# Substitutions in a minibinder against a collagen-like protein

The target is a collagen-like protein from Bacteroidia.

Target sequence: MRKIFTILAMALLAASCRGPAGPAGPPGRDGEDGEPGAYWRIMDFDIINWTEVEDEFFYAQFNFPELTKFIYDNGIVLAYIETEGKFQTPLPFTRYKQEVIDEQLYFWEEHLDFEYEIGKITFYLTPSDFYTGAGQPARTRIRVALVY

Starting binder sequence: RRMTPEDAAEDARLEPDDLDEESRAVLRRLAAQARARYERVPGPGTRLGRARLRQQVKKSPLYQSERQQLSESSPFAEELQFKRRFQEAIDQVQ

Predicted starting complex, target first:
Amino acid sequence: MRKIFTILAMALLAASCRGPAGPAGPPGRDGEDGEPGAYWRIMDFDIINWTEVEDEFFYAQFNFPELTKFIYDNGIVLAYIETEGKFQTPLPFTRYKQEVIDEQLYFWEEHLDFEYEIGKITFYLTPSDFYTGAGQPARTRIRVALVY
Amino acid sequence: RRMTPEDAAEDARLEPDDLDEESRAVLRRLAAQARARYERVPGPGTRLGRARLRQQVKKSPLYQSERQQLSESSPFAEELQFKRRFQEAIDQVQ
Repeated sequence: MRKIFTILAMALLAASCRGPAGPAGPPGRDGEDGEPGAYWRIMDFDIINWTEVEDEFFYAQFNFPELTKFIYDNGIVLAYIETEGKFQTPLPFTRYKQEVIDEQLYFWEEHLDFEYEIGKITFYLTPSDFYTGAGQPARTRIRVALVY
Repeated sequence: RRMTPEDAAEDARLEPDDLDEESRAVLRRLAAQARARYERVPGPGTRLGRARLRQQVKKSPLYQSERQQLSESSPFAEELQFKRRFQEAIDQVQ
């Protein structure tokens, strides 16, 4: 039996895990009984491990069944990254980075963005110099709002 | 490689169209290689599928030779600009 497939599947699932947050928040509020003015769902994603595309970017991909064809066609998808442990900052987001190694200063940007399709969402972290060899990005929490 | 502040300053001075005709010709040939592979790449219309396509084209001797030449005889900022234009050229393949 090829146990390699099982190990690879488990590794991929671990790299792409969703956080413990529930599937959706309450519908949007309105000012009257009956139908709300809009509906909305909140989903939290906890990116513990990023997948490297060598010399291009890092990505993390999640199944997202709450993102239905109706919402894809008719709704709004918003994403926010948690910065400094408590702030929500909208994507696309650019982080400026610097590091001193062997008395040489290095400077680059990290661009965080996302792409979605029916039932799936992918987050991307792209270094401005495309260098991915220093290791994966830190654990990243992203909040997604579906508004429909 | 990782960018230095000097690299970033030079990159900011470059015009978007600074690539010479030889480099643009290489990009056209690399795009042709990508077209030949397009349907064989999983999910070619997605950003990740496009990255997989770019990774396959990077294995070609043409790409490797051009990257080596740029690394040996050009400032890092010009090498970086070629990388951006390569991504654009492959991303436009259908």

All structures and effects described here are computed, not measured, and real binding may differ.

Round 1. Assume A8K is introduced into the starting binder. Is binding predicted to drop? Result: Yes, sharply. Position 8, in the binder's first helix, has no stable contact with the target as either alanine or lysine, yet the binder settles into a different pose. The long, charged side chain may be hard to accommodate, but the contacts do not show why. The starting design remains the running best.

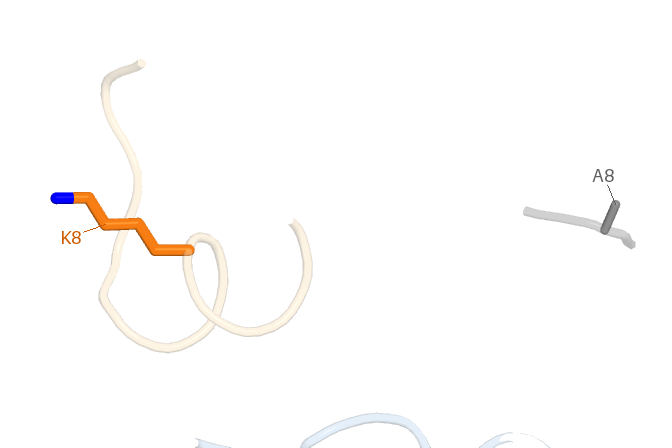
A8K, with the old binder laid onto the new pose and no target residue near enough to draw; close-ups show old side chains in gray, new ones in orange and target residues in blue. Dashes in these pictures mark polar contacts in a single prediction; the description keeps to bonds found in a majority of the models.

Round 2. Does the variant with T46S and Q68E gain or lose predicted affinity compared with the running best? Result: It loses a great deal, and neither substitution is kept. The binder's loop residue Thr46 grazes target Glu115 and Glu117, while serine, a methyl group smaller, grazes only Glu115. Position 68, in helix 4, makes no lasting contact before or after. These small differences do not account for the loss.

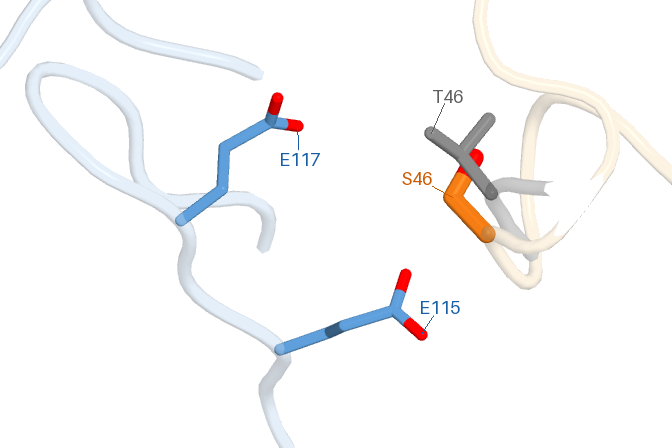
T46S with target Glu115 and Glu117.

Round 3. Would passing over R2K with M3A mean missing a better binder? Result: No, predicted binding declines steeply, and the pair is discarded. In the binder's opening loop, Arg2 rests against target Tyr106, Trp108, Asp129 and Tyr131, forming a salt bridge to Asp129 and a hydrogen bond to the Tyr131 backbone. The backbone of binder Met3 bonds to target Phe107 and Asp129. The variant cannot be placed reliably. Lysine lacks arginine's flat guanidinium group and alanine lacks methionine's bulk, so either could be responsible.

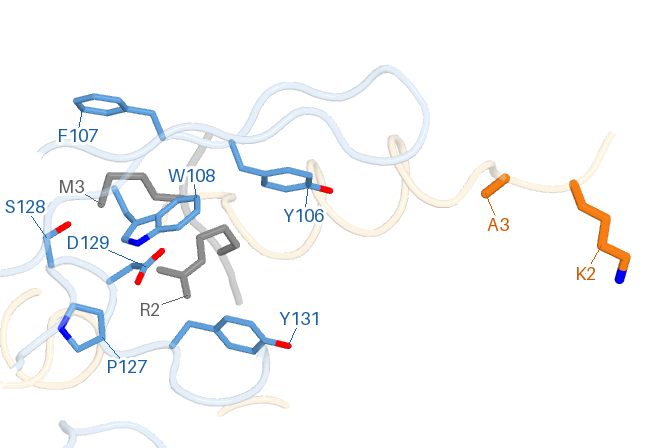
R2K and M3A laid onto the earlier pose, with target residues including Tyr106, Phe107, Trp108, Asp129 and Tyr131.

Round 4. Does the Q87N variant lose affinity for the target? Result: No, it is predicted to gain affinity and becomes the running best. Gln87, in the binder's helix 5, leans on target Phe130, whereas the shorter asparagine only brushes Phe130 and Glu56. Elsewhere, binder Thr46 now packs against target Glu117. Shortening the amide side chain may let the binder seat itself better, although the contacts leave this uncertain.

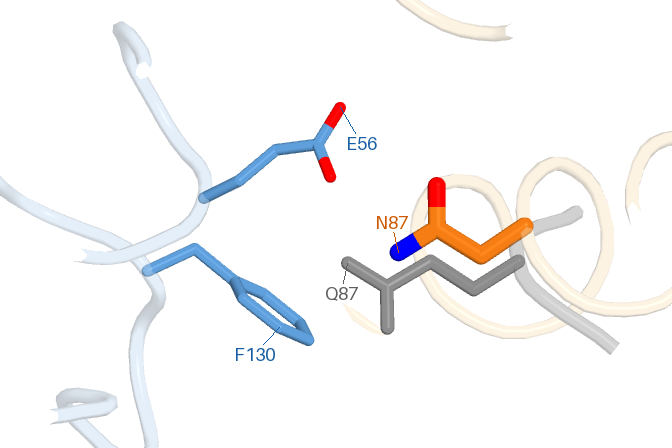
Q87N with target Glu56 and Phe130.

Round 5. Does M3I make the binder less effective? Result: Yes, it is predicted to bind less well, so methionine stays. Isoleucine keeps the contacts with target Asp129 but loses the backbone hydrogen bond to Phe107 and the packing on Trp108 seen in the running best. Binder Leu80 and Lys83 also come away from target Phe130. A side chain that branches close to the backbone probably fits this loop less well than flexible methionine.

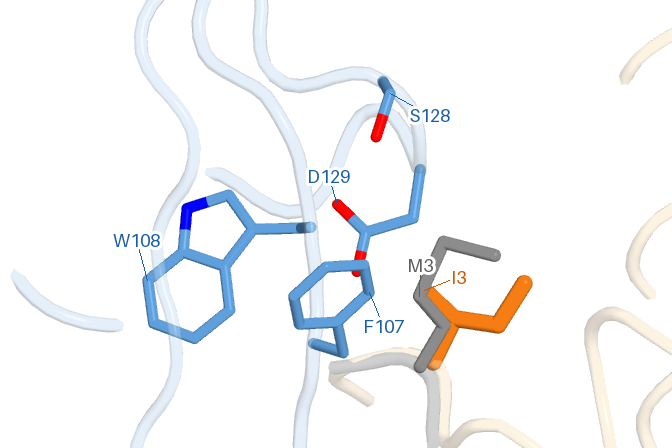
M3I with target Phe107, Trp108, Ser128 and Asp129.

Round 6. What does Q55H do to predicted affinity? Result: It lowers it greatly, and glutamine is retained. Gln55, in the binder's helix 3, lies against target Val53 and hydrogen bonds to Glu56 and the backbone of Glu54. Histidine holds none of these contacts, and binder Thr46 loses its packing on target Glu117. A rigid ring presumably cannot position its polar atoms as the flexible amide does.

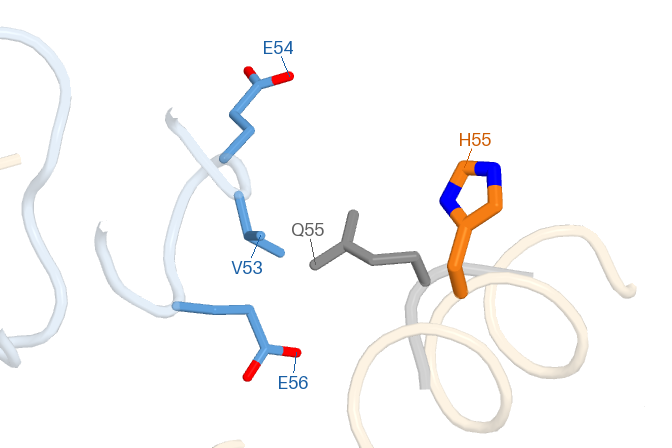
Q55H with target Val53, Glu54 and Glu56.

Round 7. Suppose P5A and A8V are introduced together. Is binding predicted to drop? Result: No, it stays about level, and the running best is unchanged. In the binder's helix 1, Pro5 packs on target Leu105, while alanine only skims Leu105 and Phe107. Val8 adds a hydrophobic contact with target Phe107, but binder Met3 lets go of target Asp129, and Thr46 of Glu117. The gains and losses may cancel.

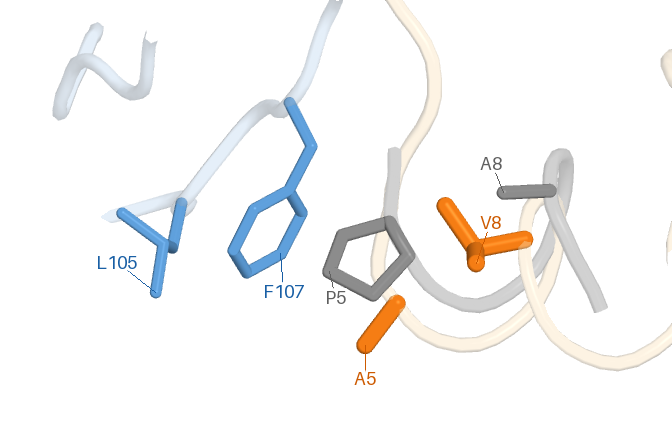
P5A and A8V with target Leu105 and Phe107.

Round 8. Compared with the running best, does T4M gain or lose predicted affinity? Result: It loses affinity and is set aside. The binder's loop residue Thr4 sits against target Gln104 and Tyr106, but methionine contacts only Tyr106. Binder Arg2 and Met3 also lose their hydrogen bonds to the backbones of target Tyr131 and Phe107, respectively. Compact threonine seems to help keep this loop aligned with the target strand.

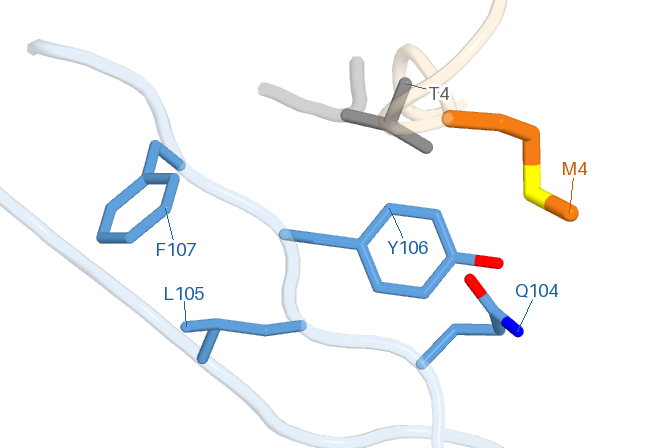
T4M with target Gln104, Leu105, Tyr106 and Phe107.

Round 9. Would leaving out F76R mean missing a better binder? Result: No, predicted binding declines, so phenylalanine stays. Phe76, in the binder's helix 5, packs on target Asp129. Arginine might seem a natural partner for that acid, but it hydrogen bonds to the backbone of Asp129 without forming a salt bridge. Binder Arg84 meanwhile loses contact with target Phe130. The new bond apparently fails to make up for the lost packing.

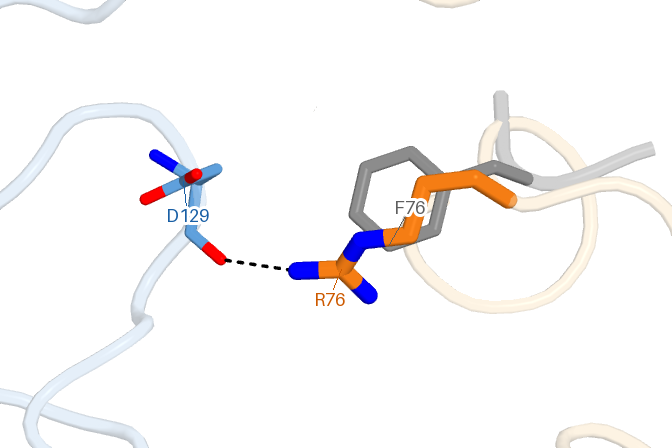
F76R with target Asp129.

Round 10. Does the variant with P5A and R85Q lose affinity? Result: No, it is predicted to gain affinity, and both substitutions join Q87N in the running best. Binder Ala5 keeps the packing on target Leu105 and adds a backbone hydrogen bond to it, plausibly using the amide hydrogen that proline lacks. Binder Arg2 gives up its bond to the backbone of target Tyr131. Position 85, in helix 5, has no persistent contact either way. Neither substitution can take sole credit, especially as P5A brings no gain alongside A8V in round 7.

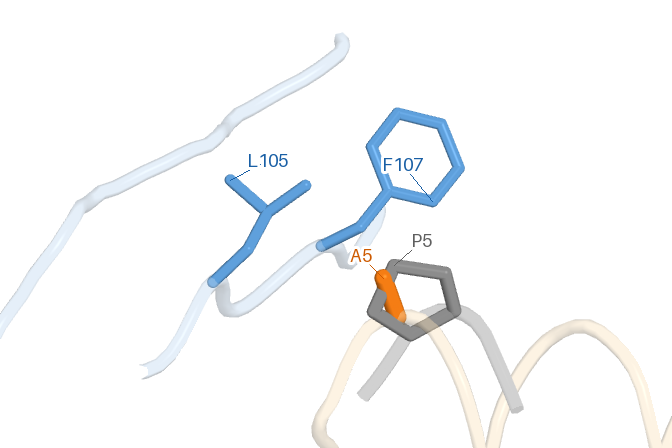
P5A with target Leu105 and Phe107.

Round 11. Do A8G and R84K together make the binder less effective? Result: Yes, far less effective by prediction, and neither is adopted. In the running best, binder Ala8 lightly touches target Phe107, and Arg84, in helix 5, lies against target Phe130. The variant has no dependable pose. Glycine may loosen helix 1, or lysine may cover the aromatic ring less well than arginine; the two effects cannot be separated.

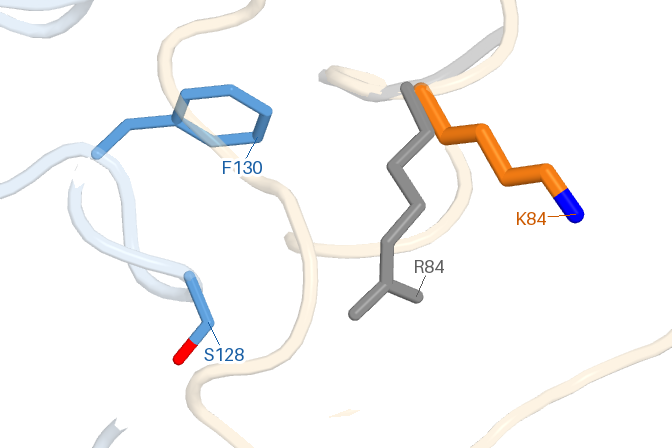
R84K laid onto the earlier pose, with target Ser128 and Phe130.

Round 12. What does K83G do to the binder's predicted affinity? Result: It lowers it sharply, so lysine remains. Binder Lys83 packs on target Phe130, probably through its long hydrocarbon stem. Glycine removes this contact and may also destabilize helix 5. Farther away, binder Arg47 stops packing against target Glu115.

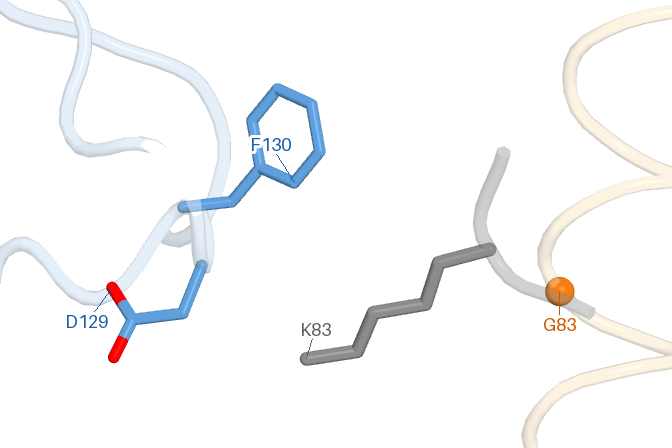
K83G with target Asp129 and Phe130.

Round 13. Assume R84Y is introduced. Is binding predicted to drop? Result: Yes, by a wide margin, and arginine is kept. Tyrosine still packs on target Phe130 and adds a hydrogen bond to the Ser128 backbone. Some contacts appear elsewhere, but binder Met3 loses its packing on target Trp108, Arg47 its packing on Glu115, and Gln55 its hydrogen bond to Glu56. The stiff ring may satisfy its neighbors at the cost of shifting the wider interface.

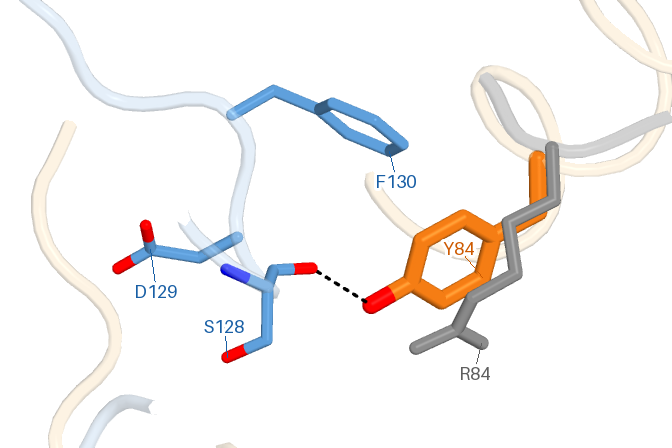
R84Y with target Ser128, Asp129 and Phe130.

Round 14. Does combining R47D with Q55W gain or lose predicted affinity? Result: It loses heavily, and the pair is rejected. Arg47, in the binder's helix 3, forms a salt bridge with target Asp113 and packs on Glu115 and Tyr124. Aspartate would bring a negative charge to this acidic patch, while tryptophan replaces the Gln55 amide that bonds to target Glu54 and Glu56. No trustworthy pose emerges, and either substitution could be the cause.

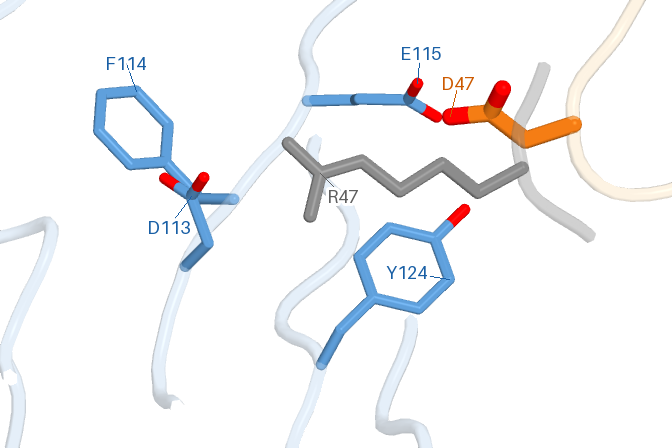
R47D laid onto the earlier pose, with target Asp113, Phe114, Glu115 and Tyr124.

Round 15. Would skipping R2V mean missing a better binder? Result: No, predicted binding falls steeply, so arginine stays. Valine still contacts target Tyr106 and Trp108 but loses Tyr131 and the salt bridge to Asp129. Binder Met3 also loses its packing, and Ala5 trades packing on target Leu105 for Phe107. Hydrophobic contact alone seems insufficient at position 2, where arginine supplies both reach and charge.

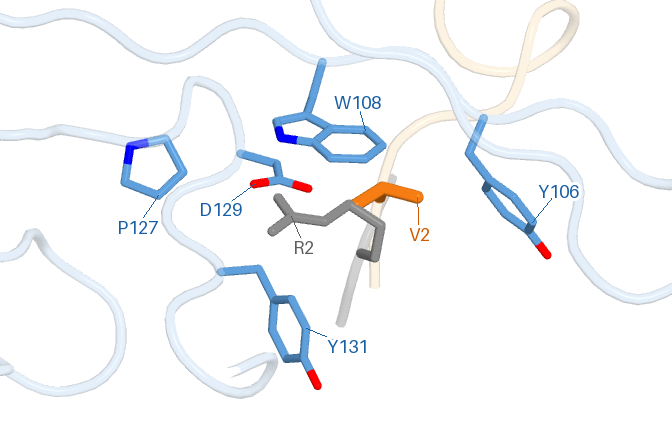
R2V with target Tyr106, Trp108, Pro127, Asp129 and Tyr131.

The best design overall comes from round 10 and carries P5A, R85Q and Q87N. It is predicted to bind far better than the starting design, with a confidently modelled interface.

Final binder sequence: RRMTAEDAAEDARLEPDDLDEESRAVLRRLAAQARARYERVPGPGTRLGRARLRQQVKKSPLYQSERQQLSESSPFAEELQFKRQFNEAIDQVQ

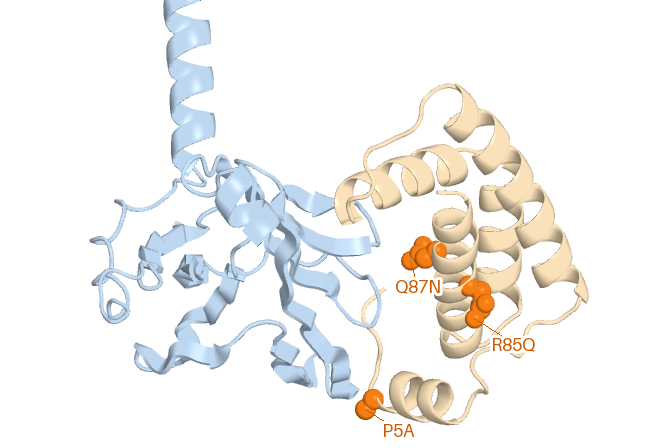
The final complex, with the target in pale blue, the binder in pale orange and the side chains that differ from the start as orange spheres.

The predictions favor a binder that holds this target in three places. First, binder positions 2 to 5 run along the target strand from Gln104 to Trp108. They suit arginine at 2, reaching the aromatic rings and Asp129, flexible methionine at 3 and compact threonine at 4. Alanine at 5, favored together with Gln85, allows a backbone hydrogen bond to target Leu105.

Second, the binder's helix 3 meets acidic target residues with complementary groups: Arg47 pairs with Asp113, Arg54 and Lys58 pair with Glu56, and the Gln55 amide bonds to Glu54 and Glu56. Binder Leu48 and Ala51 add nonpolar packing on target Phe57, although they, like Arg54 and Lys58, are never varied.

Third, the binder's helix 5 covers target Phe130 with Leu80 and the long side chains of Lys83 and Arg84, while the shorter asparagine is preferred at 87.

The predictions argue against valine at binder position 2, isoleucine at 3, methionine at 4, lysine at 8, rings at 55 or 84, arginine at 76 and glycine at 83. They also suggest that a new local contact is worth little if the rest of the interface loosens.